# Side-chain chemistry at a nanobody–toxin interface

A helical surface that mixes hydrophobic and acidic side chains makes competing demands on a binder. Nonpolar groups are favorably buried, whereas a carboxylate is costly to remove from water unless it receives a hydrogen bond or a countercharge in exchange. The target here, a toxin from Betaproteobacteria, poses this problem to a nanobody (VHH).

The target sequence, which may be a single domain of the toxin, is: MSRVRLRPQAELDILEIWTYIAEDNFAAADRWVDALNDSFALWATQPALGRPRDEVDAGLRSLAFGRYVVFYETLADGIDVIRVLHGSRDVDQAFNR

The starting nanobody is: QVQLQESGGGLVQPGGSLRLSCAASGFTISDYLMSWVRQAPGEGREWVSSIAGLDGKTWYADSVKGRFTIARDNVKNTLYLLMDSLKSDDTAVYYCAKARVPGRISNIDYWGQGTQVTVSS

Structure prediction before any mutation:
């Protein structure tokens, strides 16, 4: 079974986005989270699917999810989600560079 | 090792009050979303309330809004549920949980053992 792990900062990223959407529409926020979790499950079955981002950190990969970019690393049996950032965010600043 | 240990449940008359506590170890509750969830006999689990780690924002189910207050003590690493104006419908086992989003019982990473609240008619 493919594994999805979330780092603490990724959990906080997701909560912040959920909260932003929920200020307008709770049902939309829940649908967004459900769709994101479905994507994580799918990506965990194909960990090499994402674009390599070794210029940020060795072993890092990214995949788009709507207007967000999900940063993750591969695990032997899935993915380890590091960050979920709005696509307009400065990646260097978000990874403390 | 993550542990969540609830206490403070008991038997109370309708209209009464209780304070539930949840002592957490193995992680810092102020970093995460914490929730209370309850399960009445023969029923599914129902989300009750959440508090965000980042800014302390709170959420409540409509069934408890105005009667229950979620709070935390970051020094003691302890979550609370202050329950006022209790009704027979509030009879349930109450669980403390580390969750990912409010309003739901999916995506819960850790559950406590539960504490029984019984509101006698």
């Amino acid at each position: 079974m493919s594994r999805v792990r979330l780092r603490p900062q990724a959990e906080l990223d997701i909560l912040e986005i959920w909260t932003y959407i929920a200020e307008d529409n709770f049902a939309a926020a829940d649908r967004w989270v459900d769709a994101l979790n479905d994507s994580f499950a799918l990506w965990a079955t194909q960990p090499a699917l994402g674009r390599p981002r070794d210029e940020v950190d060795a072993g890092l990969r990214s995949l788009a999810f709507g207007r967000y970019v999900v940063f993750y690393e591969t695990l032997a049996d899935g993915i380890d989600v590091i960050r979920v950032l709005h696509g307009s965010r400065d990646v260097d600043q978000a990874f403390n560079r | 090792q993550v542990q969540l240990q609830e206490s403070g449940g008991g038997l109370v008359q309708p209209g009464g009050s209780l304070r539930l506590s949840c002592a957490a170890s193995g992680f810092t509750i102020s970093d995460y979303l914490m929730s209370w969830v309850r399960q009445a006999p023969g029923e599914g689990r129902e989300w009750v309330s959440s508090i965000a780690g980042l800014d302390g924002k709170t959420w409540y189910a409509d069934s408890v809004k105005g009667r229950f207050t979620i709070a935390r003590d970051n020094v003691k690493n302890t979550l609370y549920l202050l329950m006022d104006s209790l009704k027979s419908d509030d009879t349930a086992v109450y669980y403390c949980a580390k969750a990912r989003v409010p309003g739901r019982i999916s995506n819960i990473d850790y559950w406590g053992q539960g504490t029984q609240v019984t509101v006698s008619s």

All structures and binding outcomes here are computational predictions, and none comes from an assay. Residues are numbered sequentially along each chain, without an antibody numbering scheme. Each variant is made from, and compared with, the best design so far, called the incumbent.

## CDR1 and the middle of CDR3

With tryptophan in place of Tyr32, in CDR1, the binder may well bind the target less avidly, the prediction suggests. The indole is larger than the phenol and lacks its hydroxyl, but neither the starting design nor this variant is placed reliably on the target, so no particular contact can be blamed.

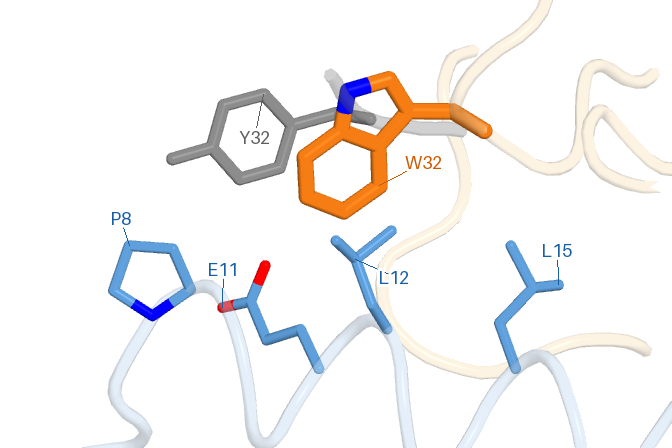
Tryptophan (orange) in place of the binder's Tyr32 (gray), with target residues Pro8, Glu11, Leu12 and Leu15 in blue. Only one of the repeated predictions is pictured each time, with dashes for its possible hydrogen bonds; the text follows the consensus of the predictions, so the two can differ.

According to the prediction, the variant with phenylalanine in place of Tyr32 and serine in place of Arg104, in CDR3, binds worse than the incumbent. A hydroxyl and a positive charge disappear together, and their effects cannot be separated. The binding geometry remains uncertain.

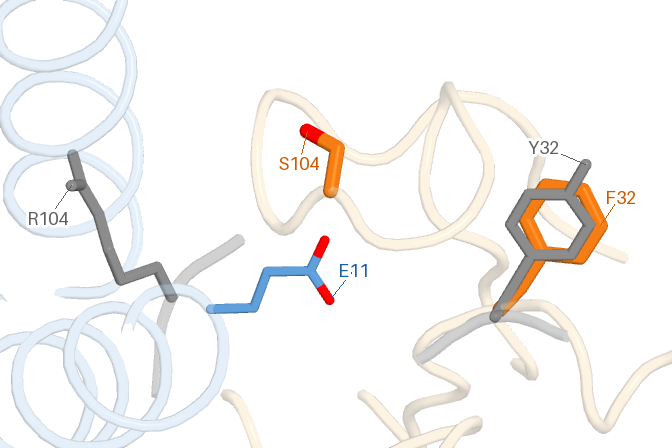
Serine in place of Arg104 and phenylalanine in place of Tyr32, with target Glu11 and the old binder laid onto the new pose.

If the binder receives asparagine in place of Pro102, in CDR3, its complex is expected to form less readily. Proline restricts the backbone, so a more flexible loop is a possible cause, although there is no dependable structure against which to check that inference.

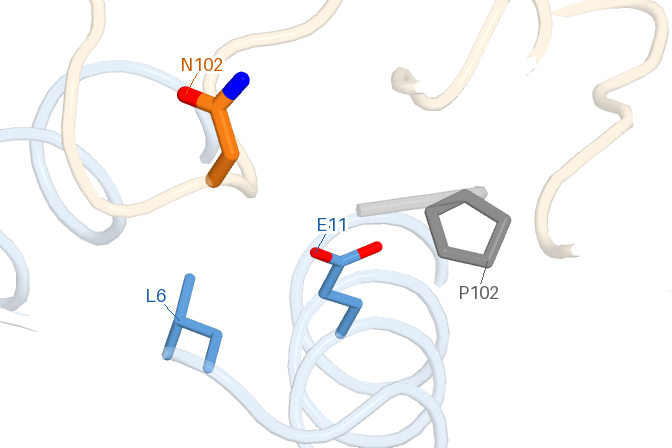
Asparagine in place of Pro102, with target Leu6 and Glu11 and the old binder superposed on the new pose.

With glutamine in place of Tyr32 and histidine in place of Arg104, the binder is predicted to bind less avidly. CDR1 gives up an aromatic ring, and CDR3 trades a long cation for a shorter, mostly neutral ring. The modelled complex is too uncertain to show which matters.

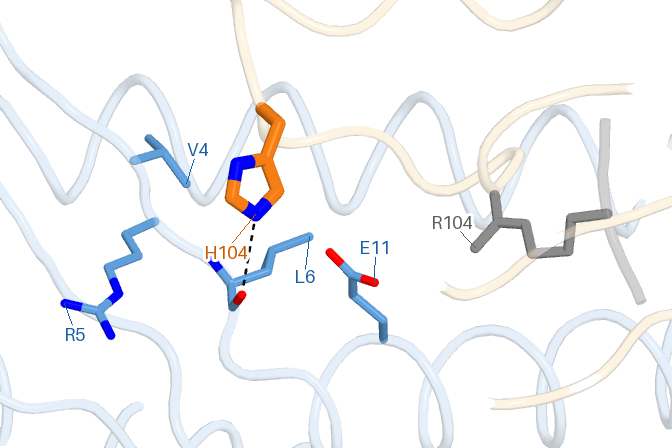
Histidine in place of Arg104, with target Val4, Arg5, Leu6 and Glu11 and the old binder laid onto the new pose.

The variant carrying only glutamine in place of Arg104 is computed to bind worse than the incumbent. Glutamine keeps much of arginine's length and can still donate hydrogen bonds, but it is uncharged. Even without a settled pose, this isolated mutation suggests that the guanidinium group contributes something an amide cannot.

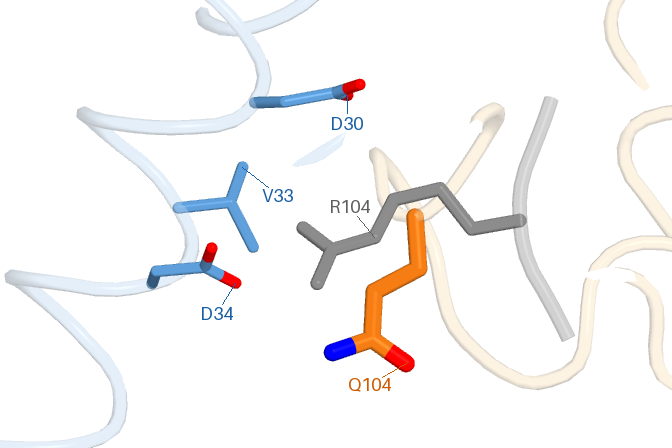
Glutamine in place of Arg104, with target Asp30, Val33 and Asp34.

If CDR3 takes tyrosine in place of Arg104 and histidine in place of Asn107, the complex is predicted to form less readily. Loss of the arginine may again be responsible, but the second mutation and the lack of a credible pose leave that open.

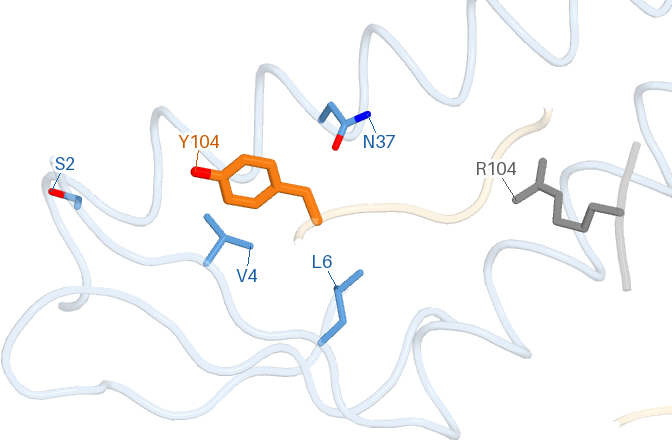
Tyrosine in place of Arg104, with target Ser2, Val4, Leu6 and Asn37 and the old binder superposed on the new pose.

With isoleucine in place of Leu33, in CDR1, the modelled binder may well hold the target less avidly. The two side chains are equal in size and differ in where they branch, which hints that shape matters here. No trustworthy contacts are available to confirm it.

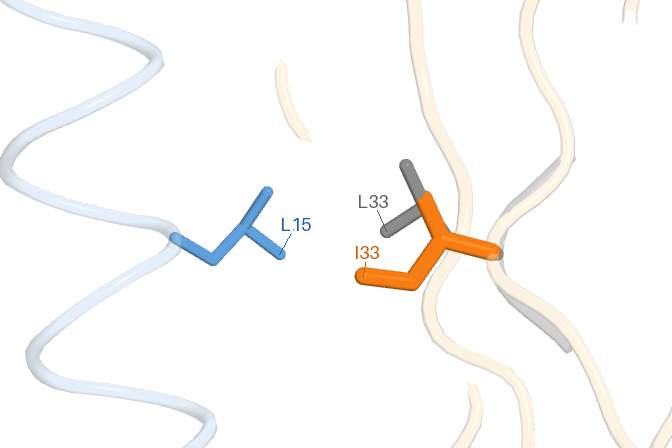
Isoleucine in place of Leu33, with target Leu15 and the old binder laid onto the new pose.

According to the prediction, the variant with leucine in place of Tyr32 binds worse than the incumbent, and its placement is again unresolved. Since neither a larger aromatic nor an aliphatic side chain matches tyrosine, hydrophobicity alone seems insufficient at this position.

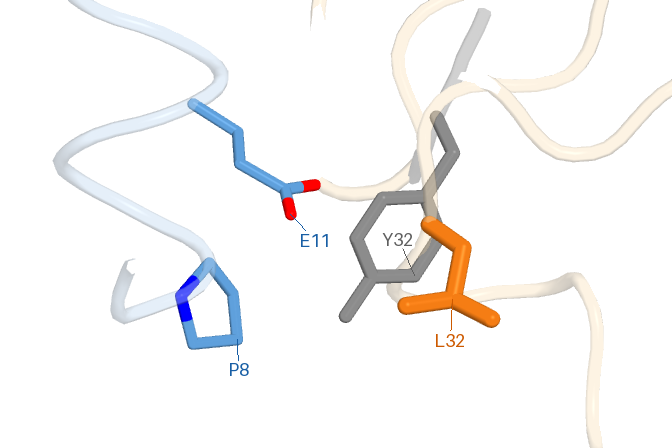
Leucine in place of Tyr32, with target Pro8 and Glu11.

## CDR2 and the flanks of CDR3

If the binder takes histidine in place of Lys57, in CDR2, and tryptophan in place of Val101, in CDR3, its complex is expected to form less readily. One mutation largely removes a charge and the other adds considerable bulk. Either could be at fault, and no reliable geometry distinguishes them.

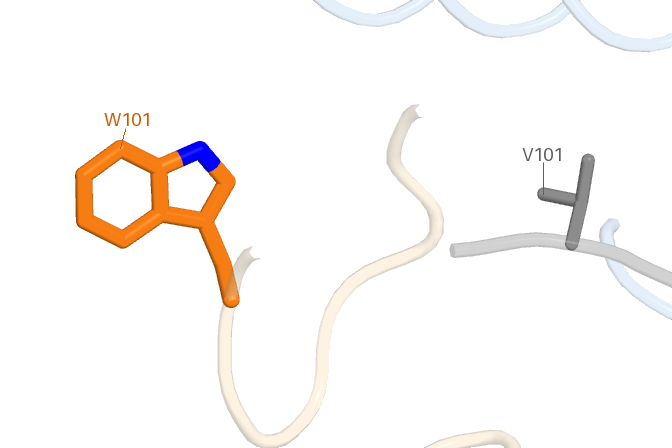
Tryptophan in place of Val101, with the old binder laid onto the new pose and no target residue close enough to draw.

With aspartate in place of Asn107, the binder is predicted to bind much as before. Exchanging an amide for a carboxylate of similar size leaves the pose undetermined, and the starting design remains the incumbent.

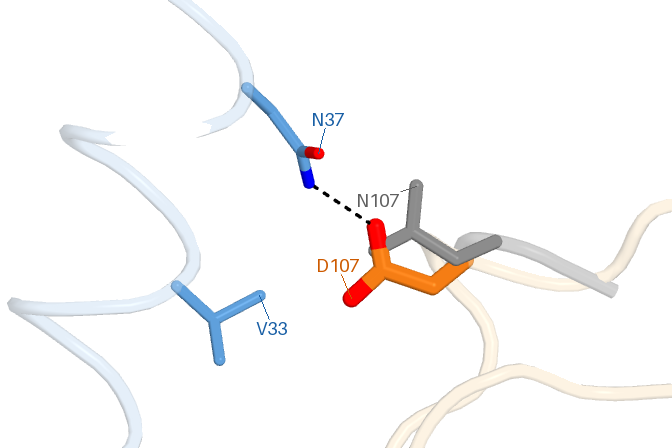
Aspartate in place of Asn107, with target Val33 and Asn37.

According to the prediction, the variant with phenylalanine in place of Val101 and tyrosine in place of Asn107 binds better than the incumbent. The nanobody now adopts a well-defined position on the target's helices. Its Phe101 lies against target Ile14, Leu15, Trp18 and Val33, a hydrophobic patch suited to a nonpolar ring. Its Tyr107 rests on target Val33 and Asn37 and forms hydrogen bonds with Asp34 and Asn37.

Tyrosine offers a broad ring and a distant hydroxyl, so it plausibly spans nonpolar and polar groups that asparagine and aspartate are too short to reach. Neither mutation can be credited alone, and both are carried forward in the new incumbent.

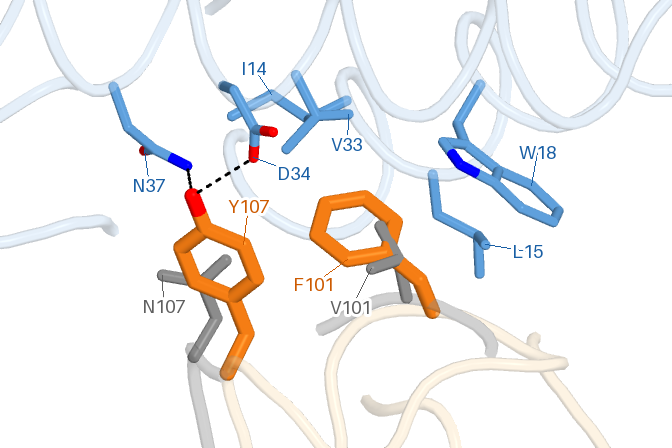
Phenylalanine in place of Val101 and tyrosine in place of Asn107, with target Ile14, Leu15, Trp18, Val33, Asp34 and Asn37.

## The target's hydrophobic patch and neighboring aspartates

If the binder receives isoleucine in place of Phe101 and asparagine in place of Arg104, its complex is predicted to form far less readily. The defined pose is lost. In the incumbent, Phe101 covers the hydrophobic patch, while Arg104 lies along target Asp30 and forms salt bridges with Asp30 and Asp34. A short, neutral asparagine cannot reproduce that pairing, which is a likely cost, though the isoleucine may also contribute.

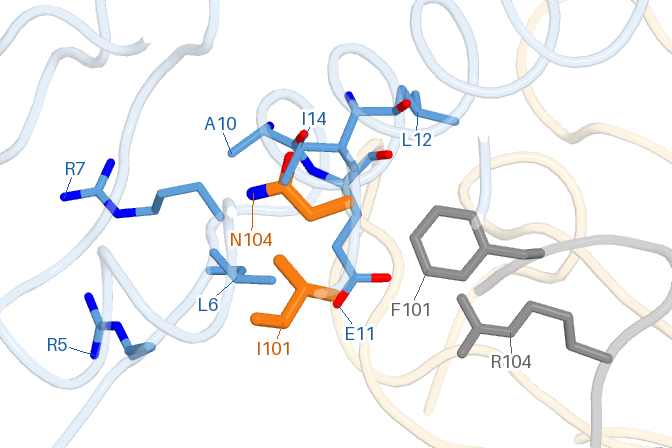
Isoleucine in place of Phe101 and asparagine in place of Arg104, laid onto the earlier pose, with target residues including Leu6, Glu11 and Ile14.

With isoleucine in place of Leu33 and leucine in place of Arg104, the binder is expected to bind far less avidly, and it can no longer be placed with confidence. The incumbent's Leu33 touches target Leu15, a fit that altered branching could disturb, and leucine at 104 offers the aspartates no countercharge. Both explanations agree with the earlier single mutations at these positions.

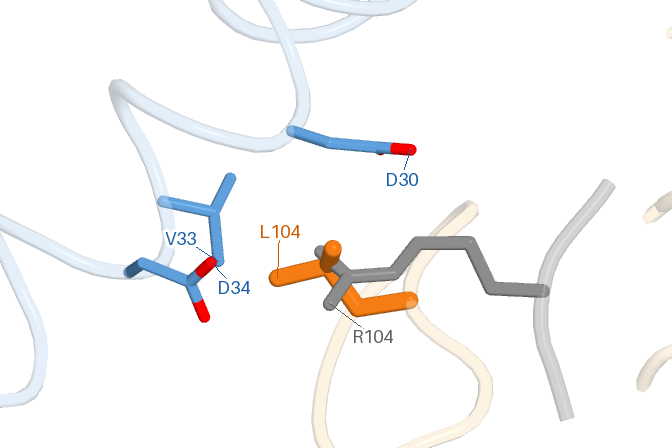
Leucine in place of Arg104, with target Asp30, Val33 and Asp34.

The variant with alanine in place of Leu33 and valine in place of Phe101 is computed to bind far worse than the incumbent. It too lacks a settled pose, despite retaining Arg104. Both replaced side chains touch target Leu15, so shortening them together may leave that part of the patch uncovered. The result does not establish that either mutation would be harmful alone.

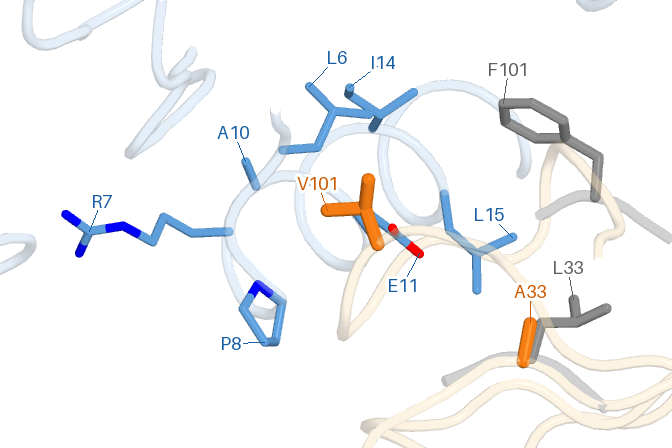
Valine in place of Phe101 and alanine in place of Leu33, laid onto the earlier pose, with target residues including Glu11, Ile14 and Leu15.

If the binder takes tyrosine in place of Phe101, its complex is predicted to form more readily. The ring still meets target Ile14, Trp18 and Val33 but no longer Leu15. Elsewhere, the binder's Arg100 loses its packing against target Glu11, and Tyr107 loses its hydrogen bond to target Asn37. These losses do not explain the improvement, but the variant becomes the incumbent.

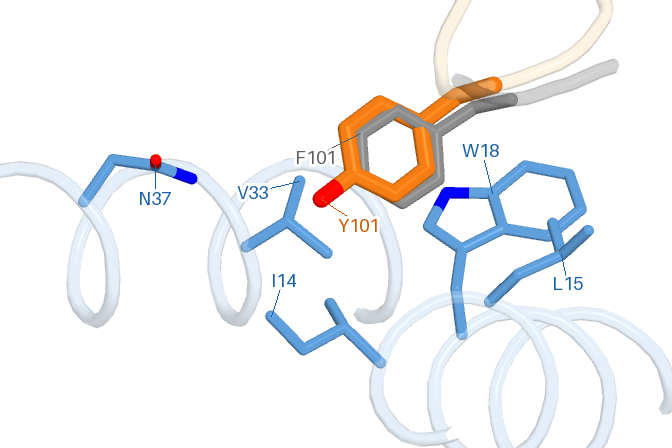
Tyrosine in place of Phe101, with target Ile14, Leu15, Trp18, Val33 and Asn37.

With arginine in place of Leu54, in CDR2, and valine in place of Tyr101, the modelled binder may well bind the target more avidly. Leu54 rests on target Leu12, whereas Arg54 finds no lasting partner, and the smaller Val101 keeps only the contact with target Trp18. Meanwhile the binder's Trp59 and Pro102 come against target Leu15, and its Arg100 gains a hydrogen bond to target Asn37.

The interface appears to resettle, with other residues sharing the hydrophobic patch. Which mutation drives the gain is unknown, but a ring at 101 is evidently dispensable in this setting, where Leu33 is intact. Both mutations pass into the incumbent.

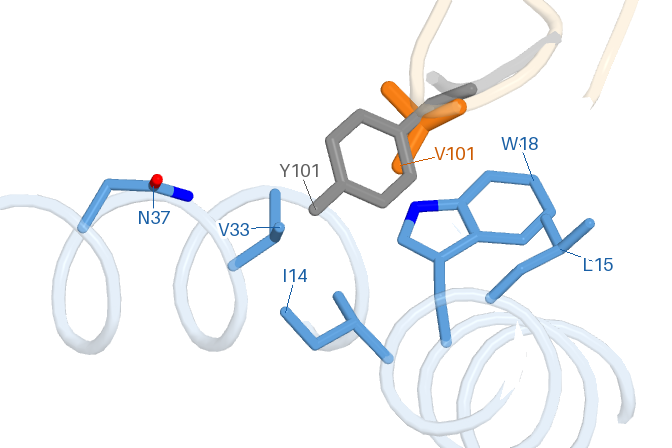
Valine in place of Tyr101, with target Ile14, Leu15, Trp18, Val33 and Asn37.

According to the prediction, the variant with leucine in place of Arg100, in CDR3, binds better than the incumbent. Arginine touches target Leu6, on a strand, and hydrogen-bonds to Asn37, whereas leucine settles against the helical residues Glu11 and Ile14. The binder's Pro102 also loses contact with target Leu15. Covering Ile14 and the aliphatic part of Glu11, without having to desolvate a guanidinium group, plausibly outweighs the lost hydrogen bond. The mutation is kept.

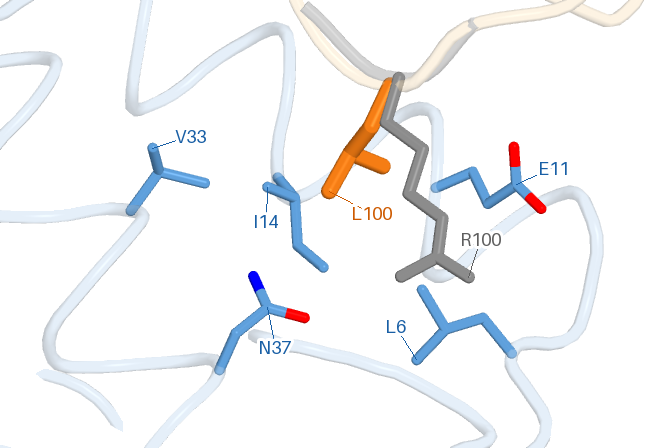
Leucine in place of Arg100, with target Leu6, Glu11, Ile14, Val33 and Asn37.

## The assembled interface

This last variant is the best overall, with a confidently modelled interface and far better predicted binding than the start. It carries arginine in place of Leu54, leucine in place of Arg100 and tyrosine in place of Asn107, while position 101 has returned to valine.

Its sequence is: QVQLQESGGGLVQPGGSLRLSCAASGFTISDYLMSWVRQAPGEGREWVSSIAGRDGKTWYADSVKGRFTIARDNVKNTLYLLMDSLKSDDTAVYYCAKALVPGRISYIDYWGQGTQVTVSS

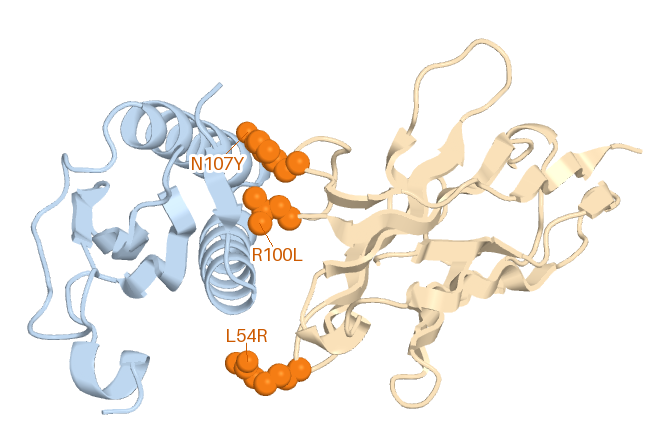
The whole final complex, with the target in pale blue, the binder in pale orange and the side chains that differ from the start as orange spheres.

The predictions favor a binder that covers the target's hydrophobic patch with nonpolar side chains: Leu33 on target Leu15, Leu100 on Ile14, and Val101 and Pro102 on Trp18. Position 101 depends on its context, since tyrosine outranks phenylalanine in a direct comparison, yet valine serves in the best design.

Around the patch, they favor polar partners for the target's acids. Arg104 pairs with target Asp30 and Asp34, and Tyr107 hydrogen-bonds to Asp34 while resting on Asn37. Tyr32 lies on target Pro8 and Glu11, Lys98 forms a salt bridge with Glu11, and Lys57 touches Thr19. The binder's Asp109 places a like charge near target Glu11, a possible liability that no variant tests, and the separate value of Arg54 is unknown.

The predictions argue most consistently against removing Arg104, because every variant lacking it fares worse, although only glutamine is tested alone. They also disfavor replacing Tyr32 or Pro102, changing the branching of Leu33, and shrinking positions 33 and 101 together. The favored surface has well-fitted hydrophobic residues at its center, with a long cation and a tyrosine hydroxyl facing the aspartates at its edge.